The target is a TIGR02646 family protein from Hymenobacter.

Target sequence: MIQVTKSATEPAILGRRGTRHLRQLEQLYTADPAACRAPENTRLKSRDGIYNDATVKEQLRLDQHKKCCYCESLFTATSYGDVEHFRPKAGYQQDWRGPLSKPGYYWLAYEWTNLLFSCQLCNQEYKGNYFPLRDPATRALMHTEALNREQALLLHPALDNPALHITFVQDAIKALDDRGEASIQAFGLDRPDLIKSRLDRLKELFYARIVGALKFMAPLEEREQEFLTELGLSVAEGKEAAAEARQIWQEAALDPAEYAGMVRANFPHLPQH

Starting binder sequence: MSFEEMLKSNSPFRIIMRKLFQKKDKILQKIFQLLSNSKDNKLSEEDIEEIVEEIDDDDDDSAKELIIEILKEDFLK

The predicted pose of the binder on its target:
Amino acid sequence: MIQVTKSATEPAILGRRGTRHLRQLEQLYTADPAACRAPENTRLKSRDGIYNDATVKEQLRLDQHKKCCYCESLFTATSYGDVEHFRPKAGYQQDWRGPLSKPGYYWLAYEWTNLLFSCQLCNQEYKGNYFPLRDPATRALMHTEALNREQALLLHPALDNPALHITFVQDAIKALDDRGEASIQAFGLDRPDLIKSRLDRLKELFYARIVGALKFMAPLEEREQEFLTELGLSVAEGKEAAAEARQIWQEAALDPAEYAGMVRANFPHLPQH
Amino acid sequence: MSFEEMLKSNSPFRIIMRKLFQKKDKILQKIFQLLSNSKDNKLSEEDIEEIVEEIDDDDDDSAKELIIEILKEDFLK
């Protein structure tokens, strides 16, 4: 998990249709707060056609380099991904897998800073409506209440620096504090398939470092000739592979790179900008 | 850039990667095992000697010297 830089300019639909529908939700709440707080209430439903608009999803993908904001996986070849609400719009759970409370953060359903791009595993299988506060009594329960009293335990990818709360020892994710621990659990950042993907990335980077050390300049070194022969490659193919390997290594800690947070923790000397 | 991304997925480096994973996976597992036991993500000279012993087999030495050079450059205490 690395810090995301969101576009300063939000998609226009959020300020137009989003603002109009938000006013309707505010009126519904004001008319009958007790009905809106009831466990069976569905009156404060946000509109998928607003926050899932193609312009919203595309801008989030651009800002995040097509990565999940939580696990940093590049998954868009096999899944469209989710527009994730950091503060859940439909309800909230203070406790892990605990009871659902209402209302959710209905007034943040179209708030640009509350919208992120995530894979379905981090969002649907793990986070869901889980949104713990350090002090549950500080929770904003309606659109007129300020969020500045809330101390969220989950890390916000755009507002927090994840490197202060989470680190890696090779492929193993580690919490540095209680916010790190809550976020690893909430987003499932220690799930077995993700650990394996991070290990496979570390192996790939090690080979990039090895292959990138080969220059294939005339006259060829004996080890370079043996390498090409063993792998059945031409000199031109060897040069292309070595150049790509050097690029992969040099870019491995940059924001577009898969699992860059892990790479930064293990190779702090690599460029991060 | 989807077309360019597709070309990178079948690049000579990716072909090499698949072959090296088949050939050298045990060596990499050993390296990362020793690093995981380290407090500072560094290897001792004894650790490097242990990795060198694991590298030996019917495979030629073309990658051995490079692996040793990288371990000494990036990971040696």

The structures here and every effect on binding are a model's computed estimates, plausible perhaps, but not laboratory measurements.

The first mutant combined Phe32 to Leu, Leu35 to Trp and Glu73 to Ser. With these changes, the complex was predicted to form about as readily as before, so the starting design remained the current lead. On binder helix 2, Phe32 had lain against the target's Leu202, Lys203 and Phe206; Leu32 kept the first two and met Leu199 instead of Phe206. Trp35 kept the old contact with the target's Gln170, added Leu202, Asn266 and Phe267, and made a backbone hydrogen bond to Gln170. On helix 4, Ser73 lost Glu73's salt bridge with the target's Arg209. The larger aromatic surface at 35 may have offset that loss.

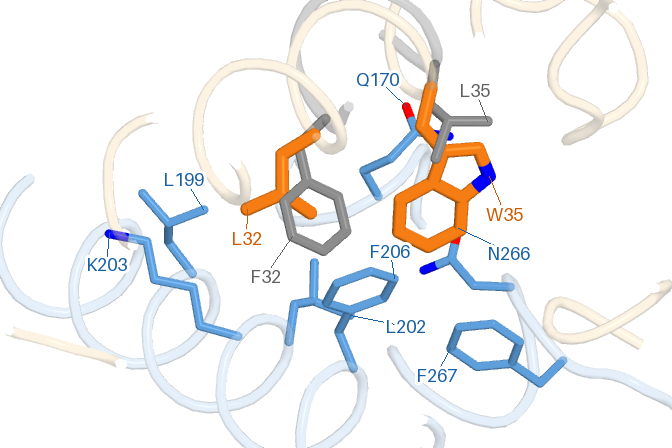
Phe32 to Leu and Leu35 to Trp, with the old side chains in gray, the new ones in orange and the target's Gln170, Leu199, Leu202, Lys203, Phe206, Asn266 and Phe267 in blue. In every panel, a dashed line is a polar contact in that particular model; the text goes by what most predictions agree on, which may be fewer bonds.

The next mutant carried Phe13 to Trp, Leu35 to Phe and Leu66 to Ile. It was predicted to be a weaker binder than the current lead, which stayed in place. Phe13, early in helix 2, had sat among the target's Tyr207, Ala208, Val211, Ala241, Glu244, Ala245 and Ile248. Leu35 touched the target's Gln170, and Leu66 on helix 4 touched its Ile210 and Leu214. The model could not place the mutant reliably, so its new contacts are unknown. Tryptophan's extra bulk at 13 may have fitted poorly, but the three changes were not separated.

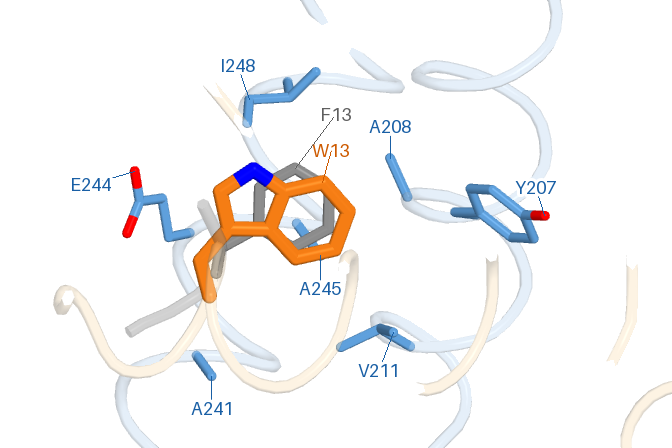
Phe13 to Trp, with the target's Tyr207, Ala208, Val211, Ala241, Glu244, Ala245 and Ile248.

Then came a single change, Asp60 to Leu. Per the model, it probably left recognition of the target about as it was, and the current lead was kept. Asp60 lay in a loop close to the target's Glu230, a pairing of two negative charges. Leu60 removed the binder's charge and rested against that same glutamate. The original repulsion probably counted for little, since relieving it brought no predicted gain.

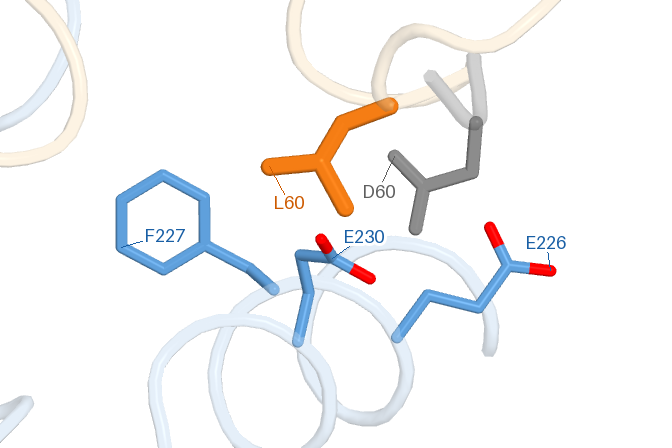
Asp60 to Leu, with the target's Glu226, Phe227 and Glu230.

Ser11 to Ile and Glu65 to Phe were tried together. The pair made binding weaker, by prediction, and the current lead was unchanged. Ser11, in the loop before helix 2, had hydrogen-bonded to the target's Glu244, while Glu65 on helix 4 had only grazed the target's Arg223. No dependable pose came out for this mutant. Isoleucine's side chain cannot hydrogen-bond, so losing the Glu244 interaction is a reasonable suspect, though Phe65 may have contributed.

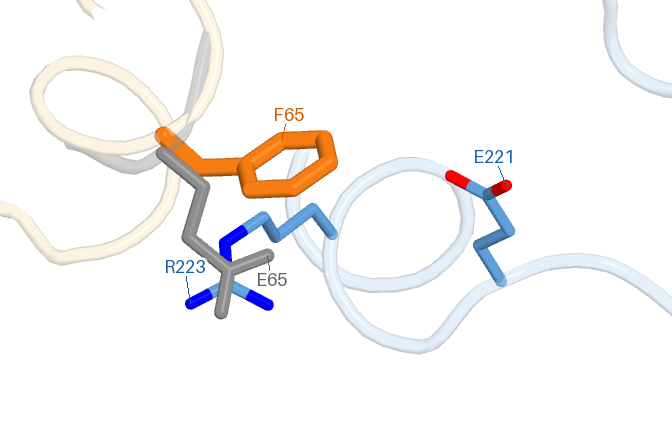
Glu65 to Phe, with the target's Glu221 and Arg223.

Another mutant paired Pro12 to Leu with Glu65 to Asp. It was predicted to engage the target less strongly than the current lead did, and was not carried forward. Pro12, at the start of helix 2, had rested on the target's Glu240 and Ala241; Glu65 made only its slight contact with Arg223. The replacements' positions were too uncertain to read. Leucine is also nonpolar and aspartate also negative, so the known contacts do not explain this result.

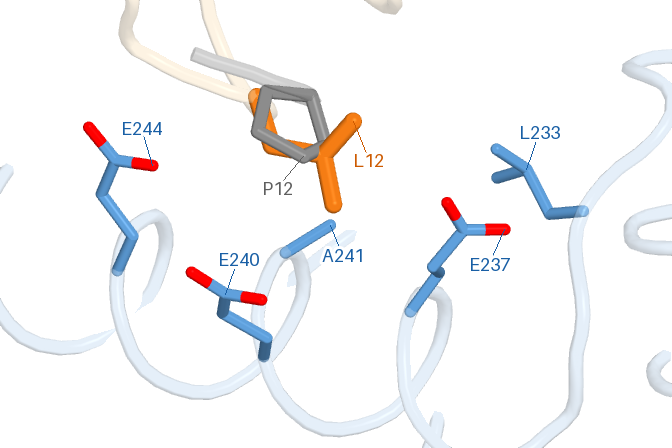
Pro12 to Leu, with the target's Leu233, Glu237, Glu240, Ala241 and Glu244.

Leu20 to Gln, Asn41 to Asp and Glu73 to Gln followed as a set. With them, the complex was predicted to form less readily, so the current lead stood. Leu20, on helix 2, had packed against the target's Tyr207 and hydrogen-bonded to it through its own backbone. Asn41, in a loop, lightly touched the target's Gln170 and Asn266, and Glu73 held the salt bridge with Arg209. The mutant's contacts could not be resolved. A polar glutamine probably suits the face of Tyr207 less well than leucine, but the blame cannot be assigned to one change.

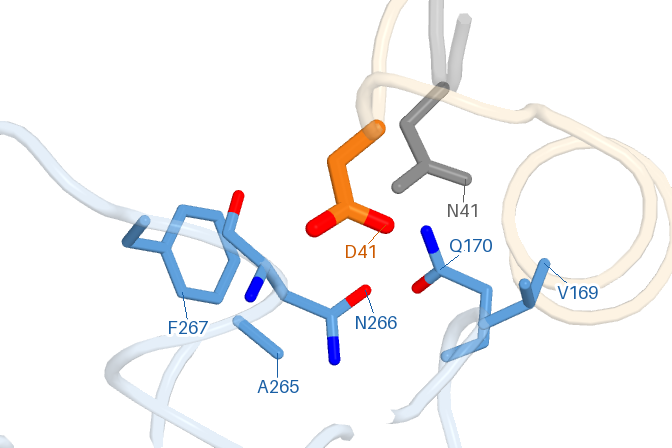
Asn41 to Asp, the mutant laid onto the earlier design's pose, with the target's Val169, Gln170, Ala265, Asn266 and Phe267.

The mutant with Pro12 to Arg, Phe13 to Leu and Leu35 to Gln was, by prediction, a weaker binder than the current lead, which was retained. Arg12 would have brought a positive charge toward the target's Glu240, yet any benefit from that did not carry the set. Phe13 was again replaced in its mostly nonpolar surroundings, and Leu35 lost its nonpolar character beside Gln170. The model offered no firm placement. Leucine is smaller than phenylalanine and may have left the space around 13 underfilled.

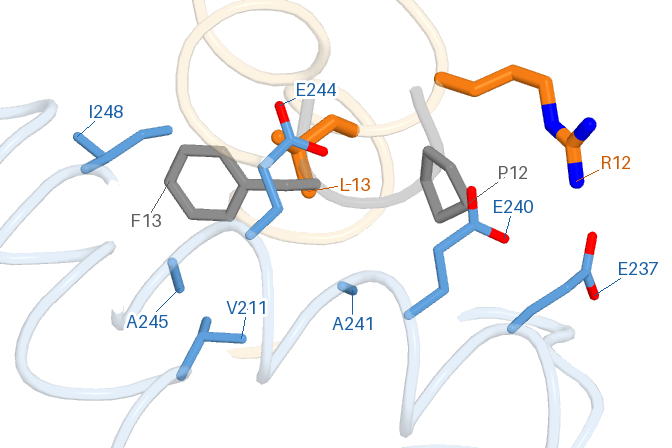
Phe13 to Leu and Pro12 to Arg, the mutant laid onto the earlier design's pose, with the target's Val211, Glu237, Glu240, Ala241, Glu244, Ala245 and Ile248.

Pro12 to Tyr, Phe13 to Val and Glu65 to Arg made up the next mutant. Per the model, these changes probably impaired recognition of the target, and the current lead did not move. Pro12 and Phe13 had the same neighbors as before, and Glu65 still only brushed Arg223. Where the new side chains settled was unclear. Valine is smaller still than leucine, so lost contact around 13 is again plausible, though Arg65 also faced a target arginine.

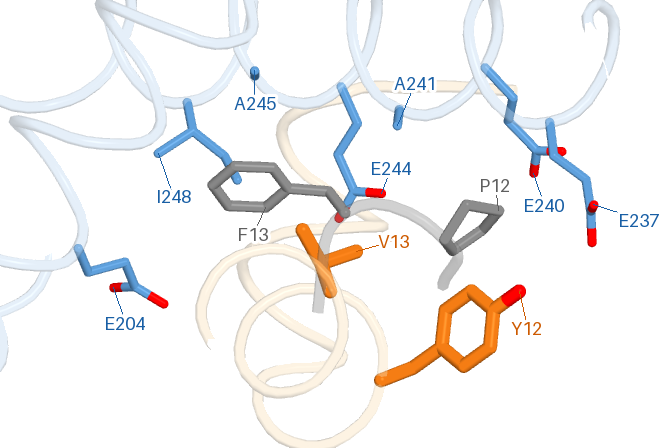
Phe13 to Val and Pro12 to Tyr, the mutant laid onto the earlier design's pose, with the target's Glu204, Glu237, Glu240, Ala241, Glu244, Ala245 and Ile248.

Met6 to Phe, Ile16 to Phe and Phe21 to His were made together. They made binding stronger, by prediction, and all three were carried into a new current lead. On helix 2, Ile16 had packed against the target's Val211, Phe227, Leu231 and Leu233; Phe16 kept those and added Phe216 and Ala241. His21 gave up Phe21's contact with Lys203 but stayed on Tyr207 and gained a hydrogen bond to it. Residue 6, on helix 1, had no lasting target contact before or after. The larger aromatic ring at 16 probably covered more of this nonpolar patch, although the changes were not tested singly.

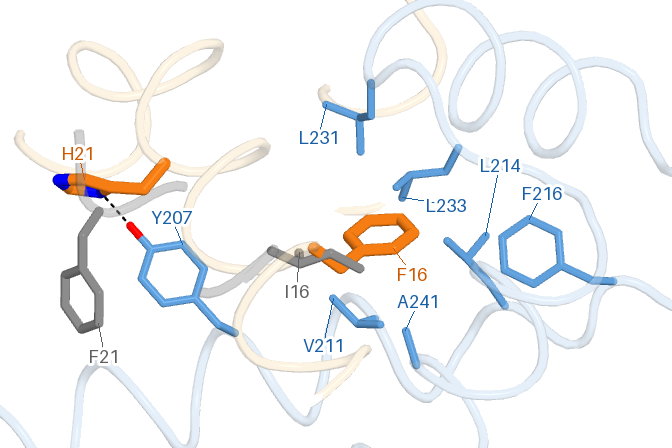
Ile16 to Phe and Phe21 to His, with the target's Tyr207, Val211, Leu214, Phe216, Leu231, Leu233 and Ala241.

Ser62 to Leu was made alone on that lead. The mutant was predicted to engage the target far more strongly than its predecessor did, and it became the current lead. Ser62, in the loop before helix 4, had touched the target's Arg223 and hydrogen-bonded to Glu226. Leu62 gave up the hydrogen bond and packed against both residues. Its larger nonpolar side chain probably covered the carbon-rich parts of those long side chains better than serine could.

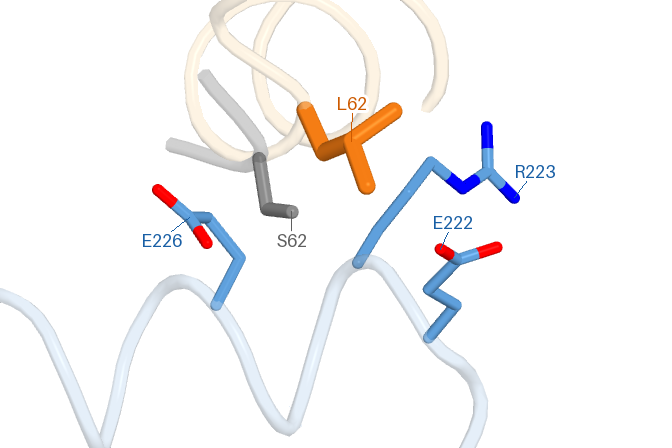
Ser62 to Leu, the old binder laid onto the new pose, with the target's Glu222, Arg223 and Glu226.

Pro12 to Ala and Phe16 to Ile came next. With both, the complex was predicted to form far less readily, so the current lead was kept. Phe16 now lay against the target's Val211, Leu214, Phe216, Leu231, Leu233, Gly238 and Ala241, while Pro12 remained on Glu240 and Ala241. The mutant could not be positioned with any certainty. Both replacements are smaller, which may have thinned the nonpolar contact, but their shares cannot be divided.

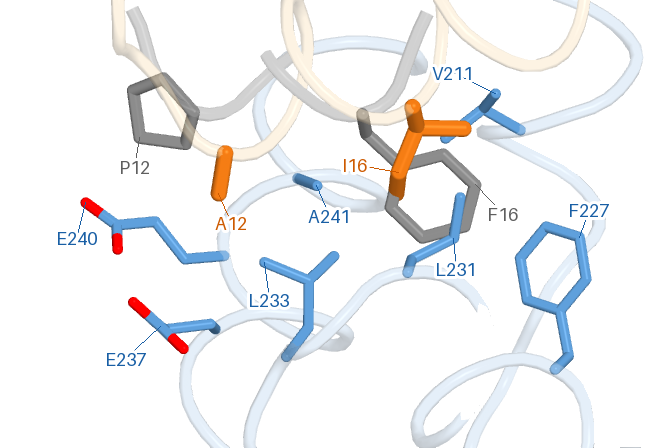
Phe16 to Ile and Pro12 to Ala, with the target's Val211, Phe227, Leu231, Leu233, Glu237, Glu240 and Ala241.

Phe32 to His and Asp61 to Thr formed the next pair. The mutant was predicted to be a stronger binder than the current lead and replaced it, both changes included. Phe32 had packed on the target's Leu199, Leu202, Lys203 and Phe206. His32 kept only Leu199 of these, but reached Gln170 and Asp171 and hydrogen-bonded to Asp171. In the loop, Asp61 had sat near the like-charged Glu230; Thr61 hydrogen-bonded to Glu226. Polar partners for the target's acidic residues probably helped, with the credit still shared.

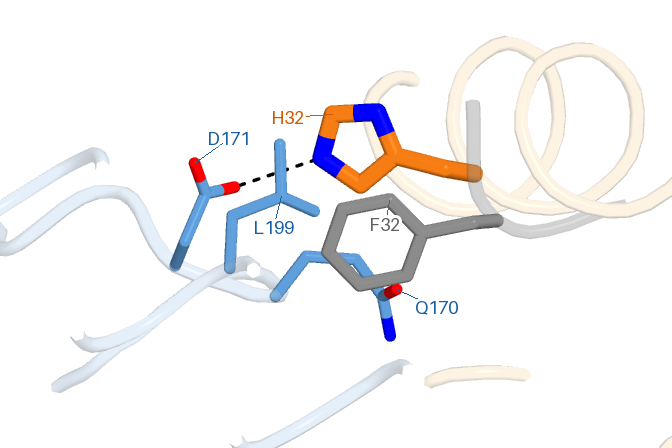
Phe32 to His, the old binder laid onto the new pose, with the target's Gln170, Asp171 and Leu199.

Gln29 to Asp and Ala63 to Leu were then combined. Per the model, they probably impaired recognition of the target, and the current lead held. Gln29, on helix 2, had scarcely met the target's Lys203, whereas Asp29 formed a salt bridge with it. Ala63 and Leu63 both rested on the target's Phe227. Elsewhere, Thr61 lost its hydrogen bond to Glu226, Asn41 its contact with Asn266, and Ile15 its contact with Leu233. Those losses may have outweighed the new charge pair.

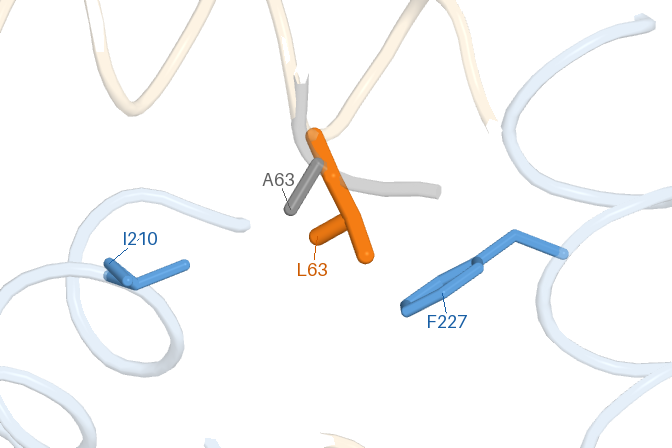
Ala63 to Leu, with the target's Ile210 and Phe227.

Pro12 to Trp and Phe16 to Lys were paired next. Together they made binding far weaker, by prediction, and neither was kept. Pro12 had been resting on the target's Glu237, Glu240 and Ala241, and Phe16 on Val211, Phe216, Phe227, Leu231, Leu233, Gly238 and Ala241. The computed pose was too doubtful to show what replaced those contacts. A charged lysine is poorly suited to so nonpolar a patch, though Trp12 may also have done harm.

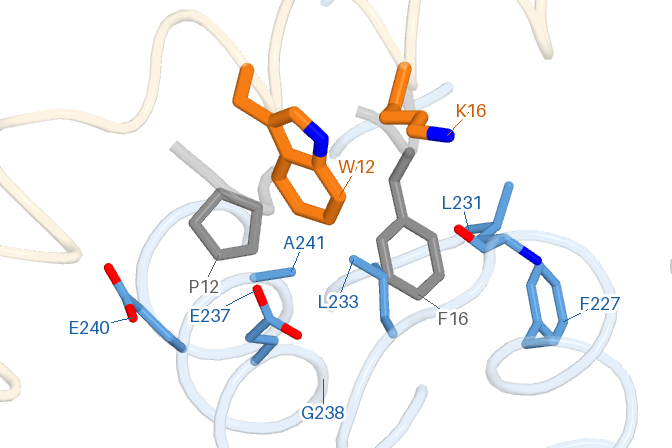
Phe16 to Lys and Pro12 to Trp, the mutant laid onto the earlier design's pose, with the target's Phe227, Leu231, Leu233, Glu237, Gly238, Glu240 and Ala241.

Asp60 was revisited with a single change, Asp60 to Asn. The mutant was predicted to engage the target far less strongly than the current lead did, and it was set aside. Asp60 no longer had a steady target contact, while Asn60 rested on Phe227. Thr61's hydrogen bond to Glu226 disappeared, as did the contacts of Asn41 with Asn266 and Ile15 with Leu233. Other contacts returned, including Lys19's hydrogen bond to the backbone of Leu231. This mixed exchange does not explain so large a drop.

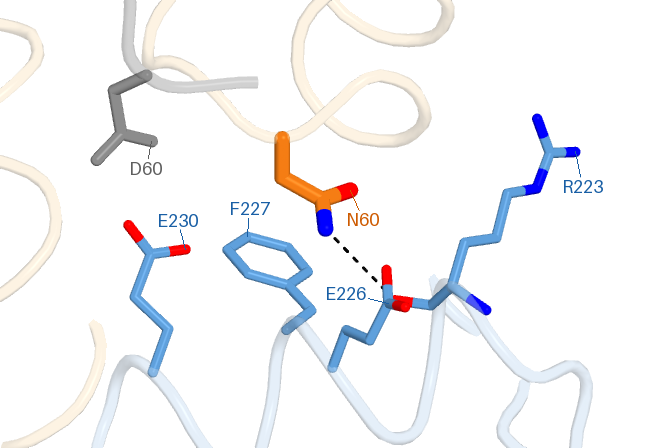
Asp60 to Asn, the old binder laid onto the new pose, with the target's Arg223, Glu226, Phe227 and Glu230.

The overall best was therefore the mutant that brought in His32 and Thr61, on top of Phe6, Phe16, His21 and Leu62. It was predicted to bind far more strongly than the starting design.

Best binder sequence: MSFEEFLKSNSPFRIFMRKLHQKKDKILQKIHQLLSNSKDNKLSEEDIEEIVEEIDDDDDTLAKELIIEILKEDFLK

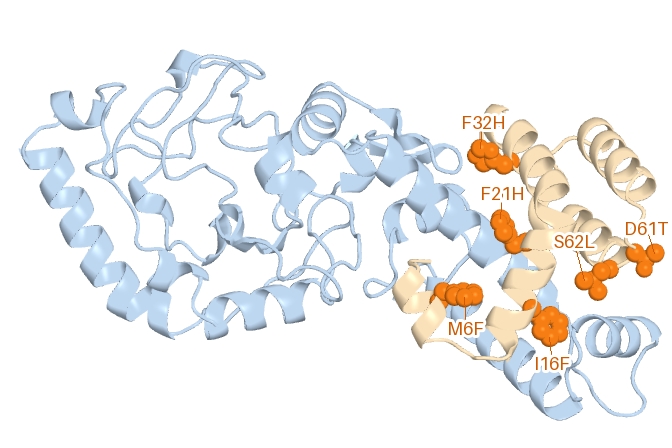
The whole final complex, with the target in pale blue, the binder in pale orange and the side chains that differ from the start as orange spheres.

What does this target want from a binder? The predictions favor a nonpolar core on helix 2. Phe13 belongs among the target's Val211, Ala241, Ala245 and Ile248; Trp, Leu and Val there all appeared in weaker mutants, though never alone. Position 16 favors a large aromatic side chain against Val211, Phe216, Phe227, Leu231 and Leu233. Ile and Lys fared far worse there, each alongside a change at Pro12. Pro12 itself is best kept: every replacement came in a losing combination, so its own weight remains uncertain.

The clearest single lesson is at 62, where leucine was strongly favored over serine beside Arg223 and Glu226. Nearby, Asp60 is best left alone in the best design: Asn was costly there, even though Leu had been neutral in the starting one. Thr61 and His32 look useful as hydrogen-bonding partners for Glu226 and Asp171, but they were tested only together.

Around this core, charges should be matched: binder acids toward the target's Arg209, Arg223 and Lys203, and binder bases toward Glu204 and Glu230. Not every such pair is decisive, since losing Glu73's salt bridge was tolerated in one combination, and gaining one at 29 did not rescue another. The predictions advise against putting charge into the nonpolar patch, shrinking its aromatic side chains, or judging a change by one new contact while others slip away.